# Fitting a nanobody to a NisI/SpaI family lipoprotein

A surface that interleaves hydrophobic side chains with amides, histidines and charged groups poses a double problem: a binder must bury the former while compensating the latter for the water they lose. The site studied here, on a NisI/SpaI family lantibiotic immunity lipoprotein from Bacillaceae, was such a surface. All structures and outcomes below were computed, and none was measured in an assay.

Target sequence: MKIDRKLPKYELNKDNLQEIYYQGRTYMIQASKVDRHQLNKPIGKVAETITIDEHHQILSKKELRKIEVIPDQTDEKRTHLNFGWVYSIKDVNPDEEVAVTVNHQFLIAKRK

Starting nanobody: EVQLVESGGGLVQAGGSLRLSCVASGITISSATMAWYRQPPGNERDWVATISRRGTEYADSVKGRFTVSRDNAKNTLYLQMNSLEPEDTATYYCWDFYYDIWGQGTLVTVSS

Predicted structure:
Amino acid sequence: MKIDRKLPKYELNKDNLQEIYYQGRTYMIQASKVDRHQLNKPIGKVAETITIDEHHQILSKKELRKIEVIPDQTDEKRTHLNFGWVYSIKDVNPDEEVAVTVNHQFLIAKRK
Amino acid sequence: EVQLVESGGGLVQAGGSLRLSCVASGITISSATMAWYRQPPGNERDWVATISRRGTEYADSVKGRFTVSRDNAKNTLYLQMNSLEPEDTATYYCWDFYYDIWGQGTLVTVSS
Repeated sequence: MKIDRKLPKYELNKDNLQEIYYQGRTYMIQASKVDRHQLNKPIGKVAETITIDEHHQILSKKELRKIEVIPDQTDEKRTHLNFGWVYSIKDVNPDEEVAVTVNHQFLIAKRK
Repeated sequence: EVQLVESGGGLVQAGGSLRLSCVASGITISSATMAWYRQPPGNERDWVATISRRGTEYADSVKGRFTVSRDNAKNTLYLQMNSLEPEDTATYYCWDFYYDIWGQGTLVTVSS
């Protein structure tokens, strides 16, 4: 309980959703995946939800509220990126590599 | 159905140039965060370059030699590769981070 609420925030770059930032370190989220059992406990969080249309436009909170009020069938081309926890990887220095939860997958993020 | 299709690979002598293409269908790539990766024979996929709304970024091993760009009218991502070295030999893939989709790859072989 207390530990989870005190986890450091890794900041997401809204202009490049592959980049997260923490304490002067920039990590690039890679396509490479790791399994849950390769991970230690969480060491931080991104905690962002981004909704994107087929033109790769990020929908604002205002735009999303309009969609929720007027249900329709225009959401077939949307995708969501749910950024969750940041984990250290077993036997890996977290200053160089971490894992980030993106849509229920653990993606490697490498120090730039 | 969202698809990425790479082309333009081939055999080239060291010091030569190639331009790879990645044609997207089912999505518009004009403001997407997209990346090129490469998989050398017997190795894992390595990051090469990223293009996003913020601009372009490159792995240290290709800086100054490779240029990523896009042509919105053709919905195509490009990788211009100059001053090729044998170590650039790999299958090259384009990746859309937002949709987590890959092309089938295009083989580049650089001979000495």

Residues were numbered sequentially along each chain, without an antibody numbering scheme. In each round a script mutated the incumbent, the best design so far. Mutated residues always belonged to the nanobody, and their contact partners to the target.

## 1. p.Gly26Trp + p.Ile29His + p.Thr50Tyr

In CDR1, Gly26 grazed target Glu54 and Lys77, and Ile29 grazed His56; in CDR2, Thr50 hydrogen-bonded to target Gln18. The variant was predicted to bind worse and was discarded. It could not be placed reliably on the target. Tyrosine may have been too bulky beside Gln18, although the CDR1 mutations could also have contributed.

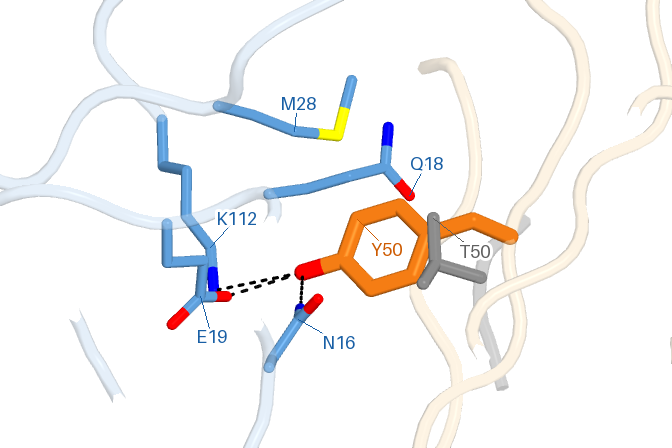
The p.Thr50Tyr site near target Gln18 and Met28, with the old side chain gray, the new one orange and target residues blue. Here and below, any dashes link polar atoms that lie close in one sampled model; the description keeps to bonds found in a majority of the models.

## 2. p.Ile27Ser + p.Ile29Val

Ile27 of CDR1 rested against target His56, which the nanobody's Ile29 only brushed. Predicted affinity was essentially unchanged, and the incumbent stayed. Ser27 lay just within reach of target Glu54 and His56, while Val29 had no steady partner, suggesting that neither isoleucine was essential.

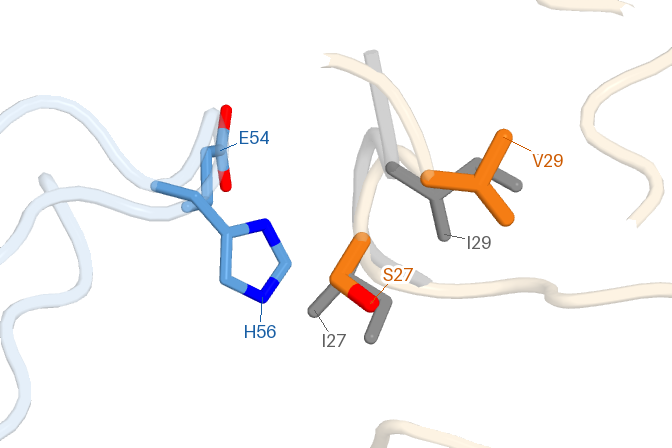
The mutations p.Ile27Ser + p.Ile29Val beside target Glu54 and His56.

## 3. p.Ala32Leu + p.Asp96Glu + p.Asp100Glu

Ala32 (CDR1) and Asp96 (CDR3) both lay against target His56, the aspartate also hydrogen-bonding to it, while Asp100 skirted target Lys33 and Gln105. A large predicted loss followed. No dependable binding orientation emerged. Every replacement was larger than the original, so crowding around His56 was a plausible cause.

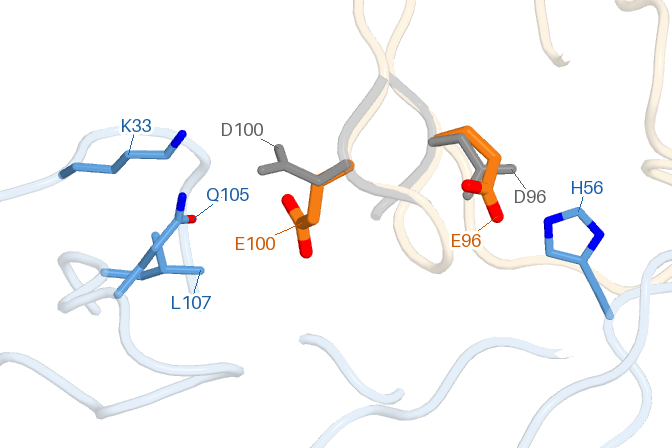
The mutations p.Asp96Glu + p.Asp100Glu, superposed on the incumbent's pose, with target Lys33, His56 and Gln105.

## 4. p.Ile29Arg + p.Trp95Leu + p.Phe97Trp

The nanobody's Ile29 was peripheral, but in CDR3 Trp95 covered target Gln30 and Ala31, and Phe97 nestled among target Leu17, Gln18, Ile29 and Phe83. Predicted affinity fell sharply. With no trustworthy complex to inspect, the cause remained uncertain: leucine may have covered too little surface, or an indole may have overfilled the space around the phenyl ring.

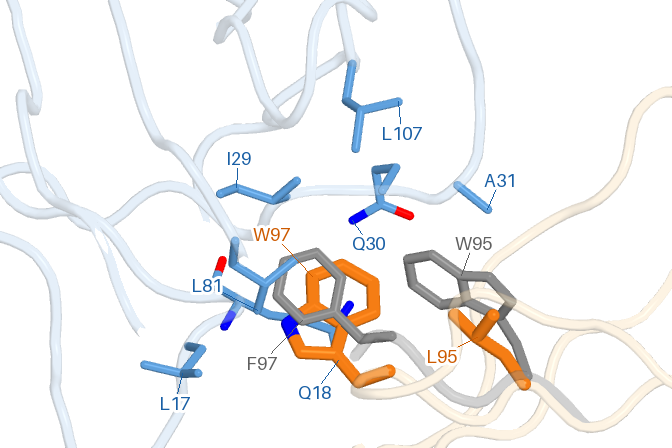
The mutations p.Trp95Leu + p.Phe97Trp, overlaid on the incumbent's pose, with target Leu17, Ile29, Gln30 and Ala31.

## 5. p.Ser52Tyr + p.Glu57Gln

In CDR2, Ser52 touched target Asn16. Glu57 contacted target Met28 and formed a salt bridge with Lys112, but sat near the like-charged Glu19. The predicted effect was neutral, and neither mutation was kept. Tyr52 still touched Asn16, and Gln57 hydrogen-bonded to Glu19. Relief of repulsion may have been offset by lost salt bridges, both to Lys112 and between nanobody Arg54 and Glu19.

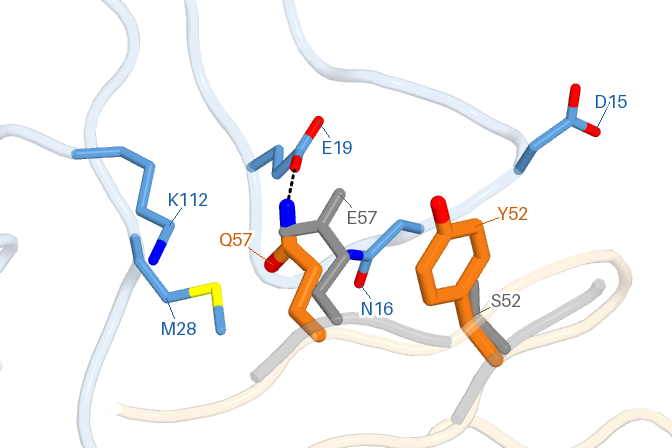
The mutations p.Ser52Tyr + p.Glu57Gln with target Asn16, Glu19, Met28 and Lys112.

## 6. p.Thr28Asn + p.Ile29Gln + p.Trp95Leu

Thr28 of CDR1 hydrogen-bonded along target Glu54, His55 and His56, its neighbour Ile29 made little contact, and Trp95 lay over target Gln30 and Ala31. This combination was predicted to bind far worse. Its placement was unresolved. The recurrence of p.Trp95Leu in a large loss cast suspicion on removing the indole, although position 29 had changed on both occasions.

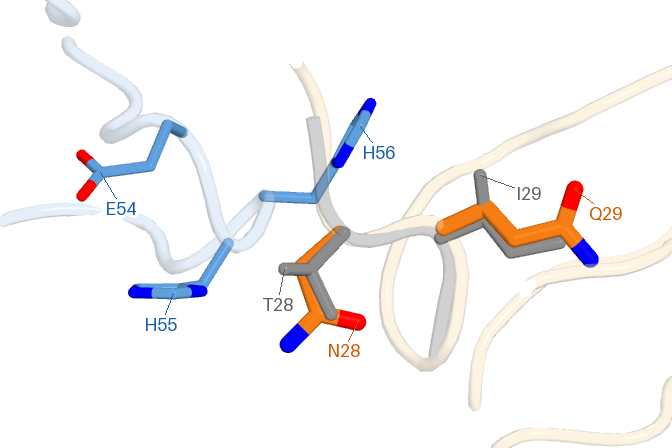
The mutations p.Thr28Asn + p.Ile29Gln, superposed on the incumbent's pose, beside target Glu54, His55 and His56.

## 7. p.Ser31Arg + p.Phe97Gly

Ser31 of CDR1 hydrogen-bonded to target Gln57 and the His55 backbone, while Phe97 occupied the patch around target Leu17 and Phe83. The predicted effect was strongly negative, and no credible complex was obtained. Glycine probably left that hydrophobic surface uncovered, though the long arginine could also have interfered.

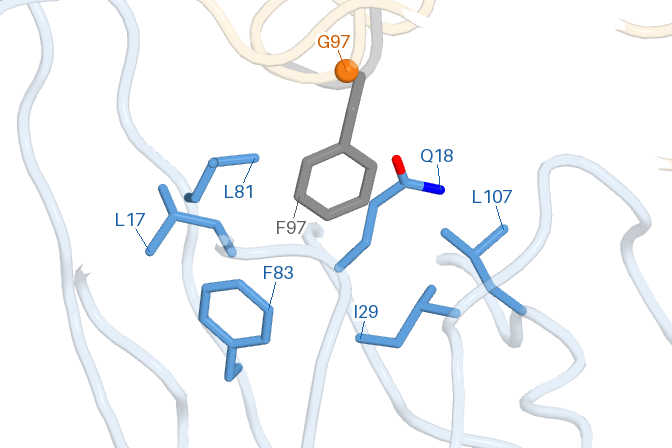
The mutation p.Phe97Gly, overlaid on the incumbent's pose, among target Leu17, Gln18, Ile29 and Phe83.

## 8. p.Ile27Pro + p.Tyr98Arg

Ile27 contacted target His56, and Tyr98 of CDR3 leaned on target Leu17, Ile52 and His56. The result was a large predicted loss, with the binding mode left uncertain. A charged guanidinium would plausibly suit those aliphatic neighbours poorly, and proline may additionally have distorted CDR1.

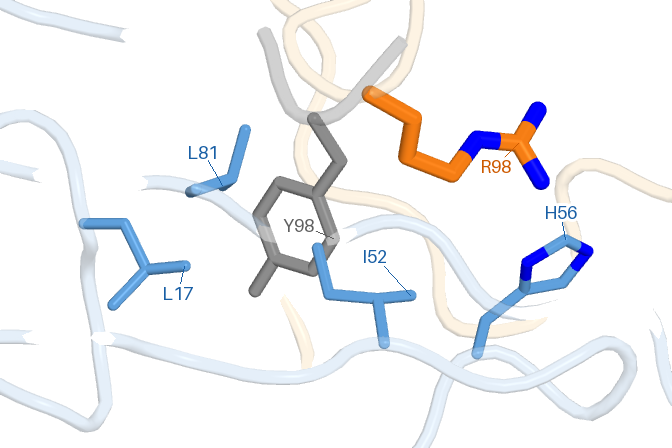
The p.Tyr98Arg site with target Leu17, Ile52, His56 and Leu81.

## 9. p.Gly26Glu + p.Tyr98His

Gly26 lay at the rim near target Glu54 and Lys77, whereas Tyr98 pressed against Leu17, Ile52 and His56. Predicted affinity fell steeply. New contacts could not be assigned. The smaller, more polar imidazole may have been an inadequate substitute for tyrosine, but an acid introduced near Glu54 offered another explanation.

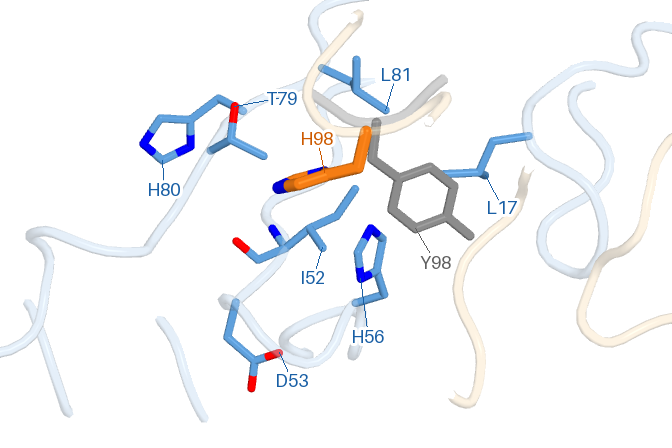
The mutation p.Tyr98His, superposed on the incumbent's pose, with target Leu17, Ile52 and His56.

## 10. p.Thr28Lys + p.Ala32Gly

Thr28 ran alongside target Glu54 to His56, and Ala32 abutted His56. The variant was predicted to bind about as well as the incumbent, which was retained. Lys28 preserved the backbone hydrogen bond to Glu54 and the packing against His55, but Gly32 scarcely reached His56. New backbone bonds from nanobody Arg53 and Arg54 to target Asp15 may have compensated.

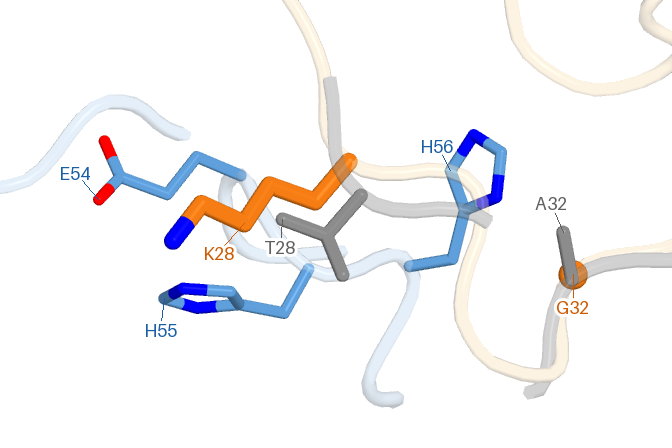
The mutations p.Thr28Lys + p.Ala32Gly beside target Glu54, His55 and His56.

## 11. p.Ala35Gly + p.Ser52Asp + p.Arg54Gly

Ala35 (CDR1) brushed target Gln18 and Ser52 touched Asn16, while Arg54 (CDR2) lay against target Asp15 and paired with Glu19. The predicted effect was negative. No reliable arrangement was found. Asp52 may have been repelled by this acidic part of the target, or Gly35 may have loosened the nanobody's fold.

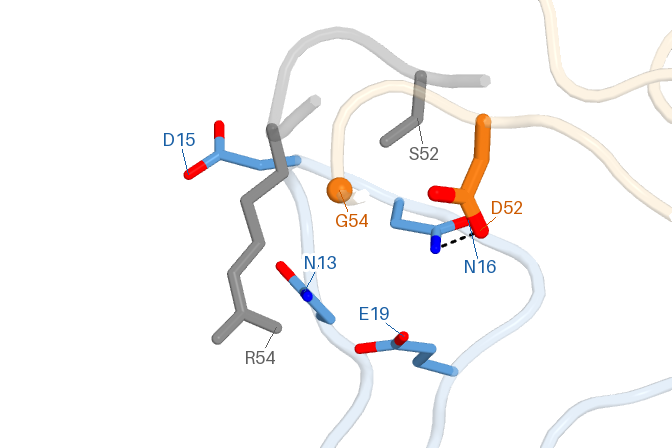
The mutations p.Ser52Asp + p.Arg54Gly near target Asp15, Asn16 and Glu19.

## 12. p.Thr33Asp + p.Glu57Ala

Thr33 of CDR1 rested on target Gln18, and Glu57 sat among target Glu19, Met28 and Lys112. There was no appreciable predicted gain or loss, so the starting design remained the incumbent. Asp33 touched target Asn16 and Gln18 and hydrogen-bonded to the Leu17 backbone. Ala57 gave up an attraction and a repulsion together, which may have roughly cancelled.

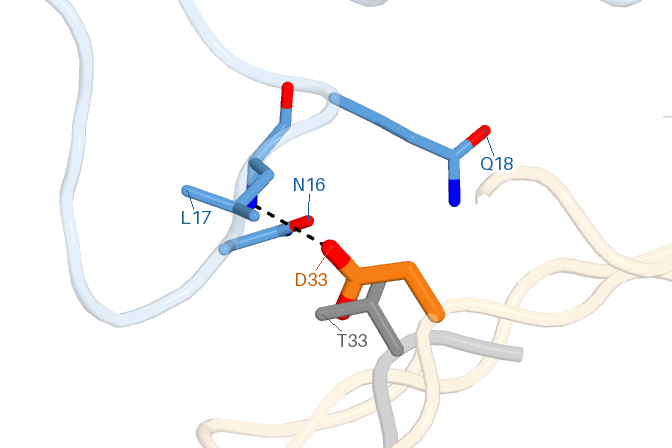
The p.Thr33Asp site with target Asn16, Leu17 and Gln18.

## 13. p.Glu57Trp + p.Tyr98Phe

Glu57 bridged to target Lys112 beside Met28, and Tyr98 contacted target Leu17, Ile52 and His56. The variant was predicted to bind much worse and had no well-defined position on the target. Either tryptophan's bulk or the missing hydroxyl could have been responsible; the earlier contacts, which showed no hydrogen bond from Tyr98 to the target, did not settle which.

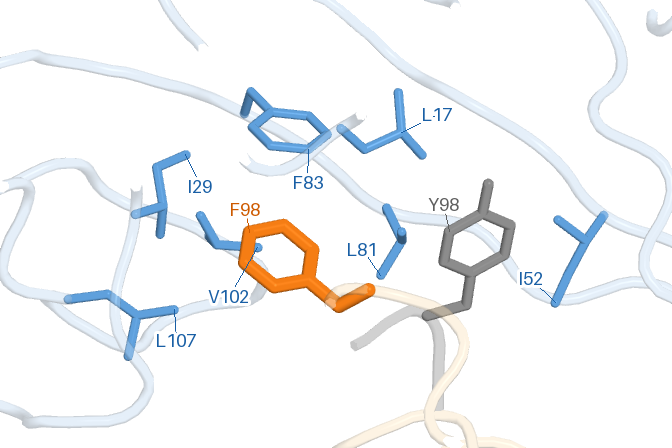
The p.Tyr98Phe site among target Leu17, Ile52, Leu81 and Phe83.

## 14. p.Thr28Lys + p.Arg54Gly

Thr28 hydrogen-bonded to target Glu54, His55 and His56, and Arg54 engaged target Asp15 and Glu19. Predicted affinity rose, and this variant became the incumbent.

Lys28 retained the backbone bonds and still lay against His55. The Glu19 salt bridge disappeared, while nanobody Gly54 and Arg53 bonded to the Asp15 backbone. Glycine may have eased the approach of CDR2, but similar bonds had appeared without benefit in rounds 2 and 10, so the contacts did not fully explain the gain.

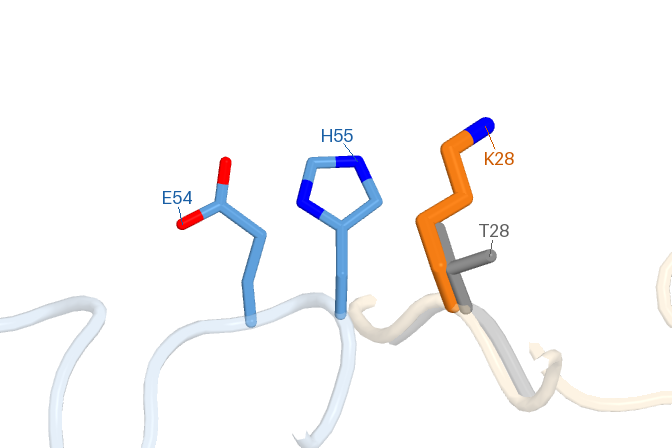
The p.Thr28Lys site beside target Glu54 and His55.

## 15. p.Thr33Asn + p.Arg53Gln + p.Tyr99Arg

In the new incumbent, Thr33 touched target Gln18, Arg53 held Asp15 through a salt bridge and backbone bonding, and Tyr99 of CDR3 lay against target His56 and Thr79. The mutations brought a large predicted gain and were all carried forward.

Asn33 hydrogen-bonded to target Asn16 and Gln18, and Arg99 to His56, whereas Gln53 made only glancing contact. An amide can both donate and accept hydrogen bonds, which probably suited Asn33 to its amide partners, although its contribution was not isolated.

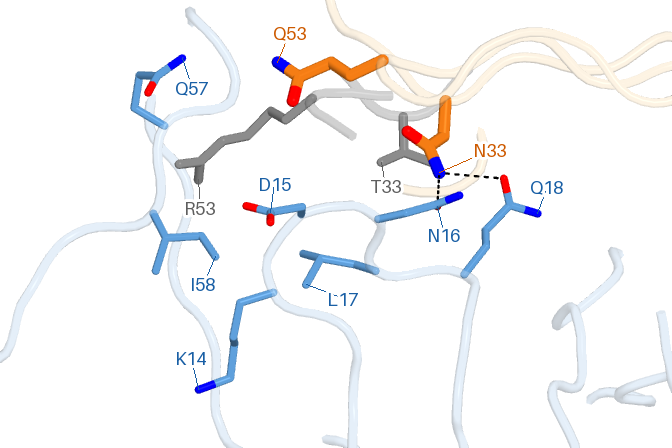
The mutations p.Thr33Asn + p.Arg53Gln with target Asp15, Asn16, Gln18 and Gln57.

## 16. p.Ser31Thr + p.Tyr98Gly

Ser31 now hydrogen-bonded to target His56 and the His55 backbone, and Tyr98 contacted target Leu17, Ile52, His56 and Leu81. Predicted affinity fell far below that of the incumbent. Thr31 found alternative hydrogen bonds, but Gly98 hardly reached the target, pointing to lost aromatic packing as the likelier cause.

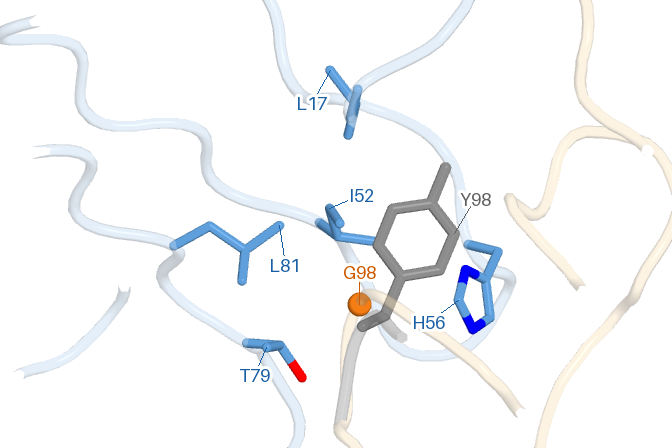
The p.Tyr98Gly site with target Leu17, Ile52, His56 and Leu81.

## 17. p.Ser31Gly + p.Phe97His

Ser31 bonded to target His55 and His56, while Phe97 sat among target Leu17, Gln18, Ile29 and Phe83. The predicted loss was large. Gly31 shed its hydrogen bonds, and His97 kept contact with target Gln18 and Ile29 but lost Leu17 and Phe83. Imidazole was probably too small and polar for this patch.

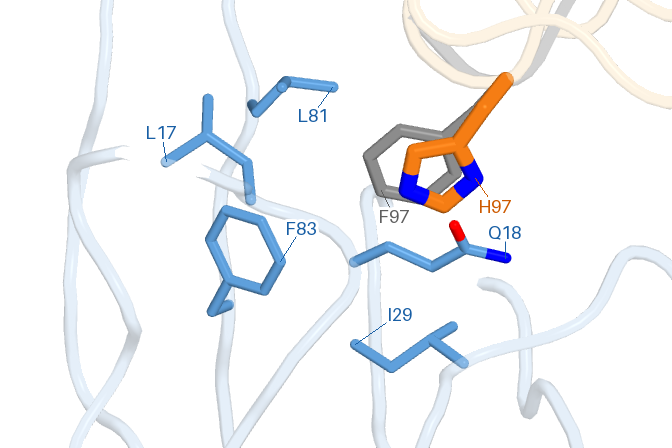
The p.Phe97His site among target Leu17, Gln18, Ile29 and Phe83.

## 18. p.Ser30Val + p.Thr50Asn

Ser30 of CDR1 bonded through its backbone to target His56, and Thr50 by now only grazed target Gln18 and Met28. The variant was predicted to bind better and replaced the incumbent.

Val30 kept the backbone bond and added packing against target His55, while Asn50 hydrogen-bonded to Gln18 and rested on Met28. Together these contacts apparently outweighed the loss of nanobody Ser31's hydrogen bonds.

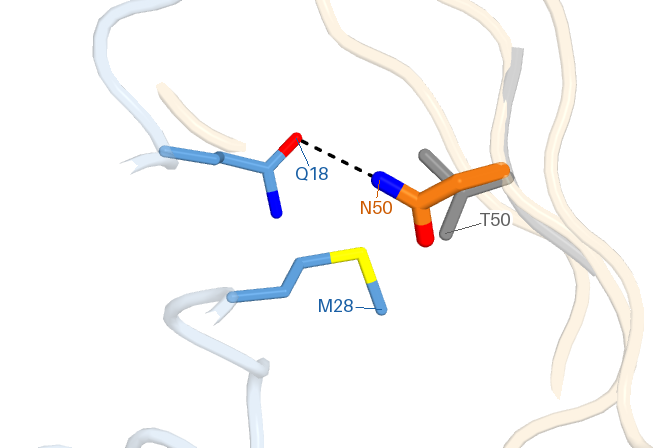
The p.Thr50Asn site with target Gln18 and Met28.

## What the predictions favoured

The best design overall came from round 18 and was predicted to bind far better than the start, with a confidently modelled interface. It carried p.Thr28Lys + p.Ser30Val + p.Thr33Asn + p.Thr50Asn + p.Arg53Gln + p.Arg54Gly + p.Tyr99Arg.

Final nanobody: EVQLVESGGGLVQAGGSLRLSCVASGIKIVSANMAWYRQPPGNERDWVANISQGGTEYADSVKGRFTVSRDNAKNTLYLQMNSLEPEDTATYYCWDFYRDIWGQGTLVTVSS

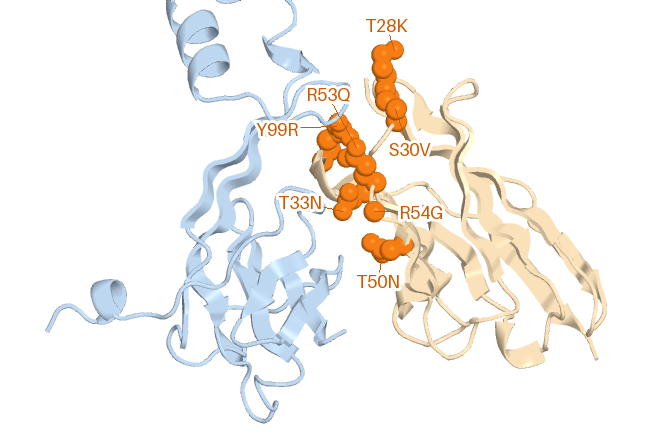
The final complex, with the target pale blue, the nanobody pale orange and side chains that differ from the start as orange spheres.

The predictions favoured an aromatic CDR3 core: Phe97 against target Leu17, Gln18 and Phe83, Tyr98 against Leu17, Ile52 and His56, and Trp95 over Gln30 and Ala31. Framework Tyr37 and Trp102 added packing on target Ala31, and Trp47 on Met28.

Around this core they favoured, in combination, compact amides at nanobody positions 33 and 50 facing target Gln18, Lys28 and Val30 against target His55, and glycine at position 54. Nanobody Arg99 donated hydrogen bonds to target His56 and Thr79, while Glu57 and Asp100 paired with target Lys112 and Lys33, although the charge at 57 appeared dispensable.

Chiefly to be avoided was replacement of nanobody Trp95, Phe97 or Tyr98, since every variant that did so, even conservatively, suffered a large predicted loss. Bulky residues at positions 32, 50 and 57 and an acid at 52 were also suspect. Because no mutation was tested alone, each of these preferences remained an inference from combinations.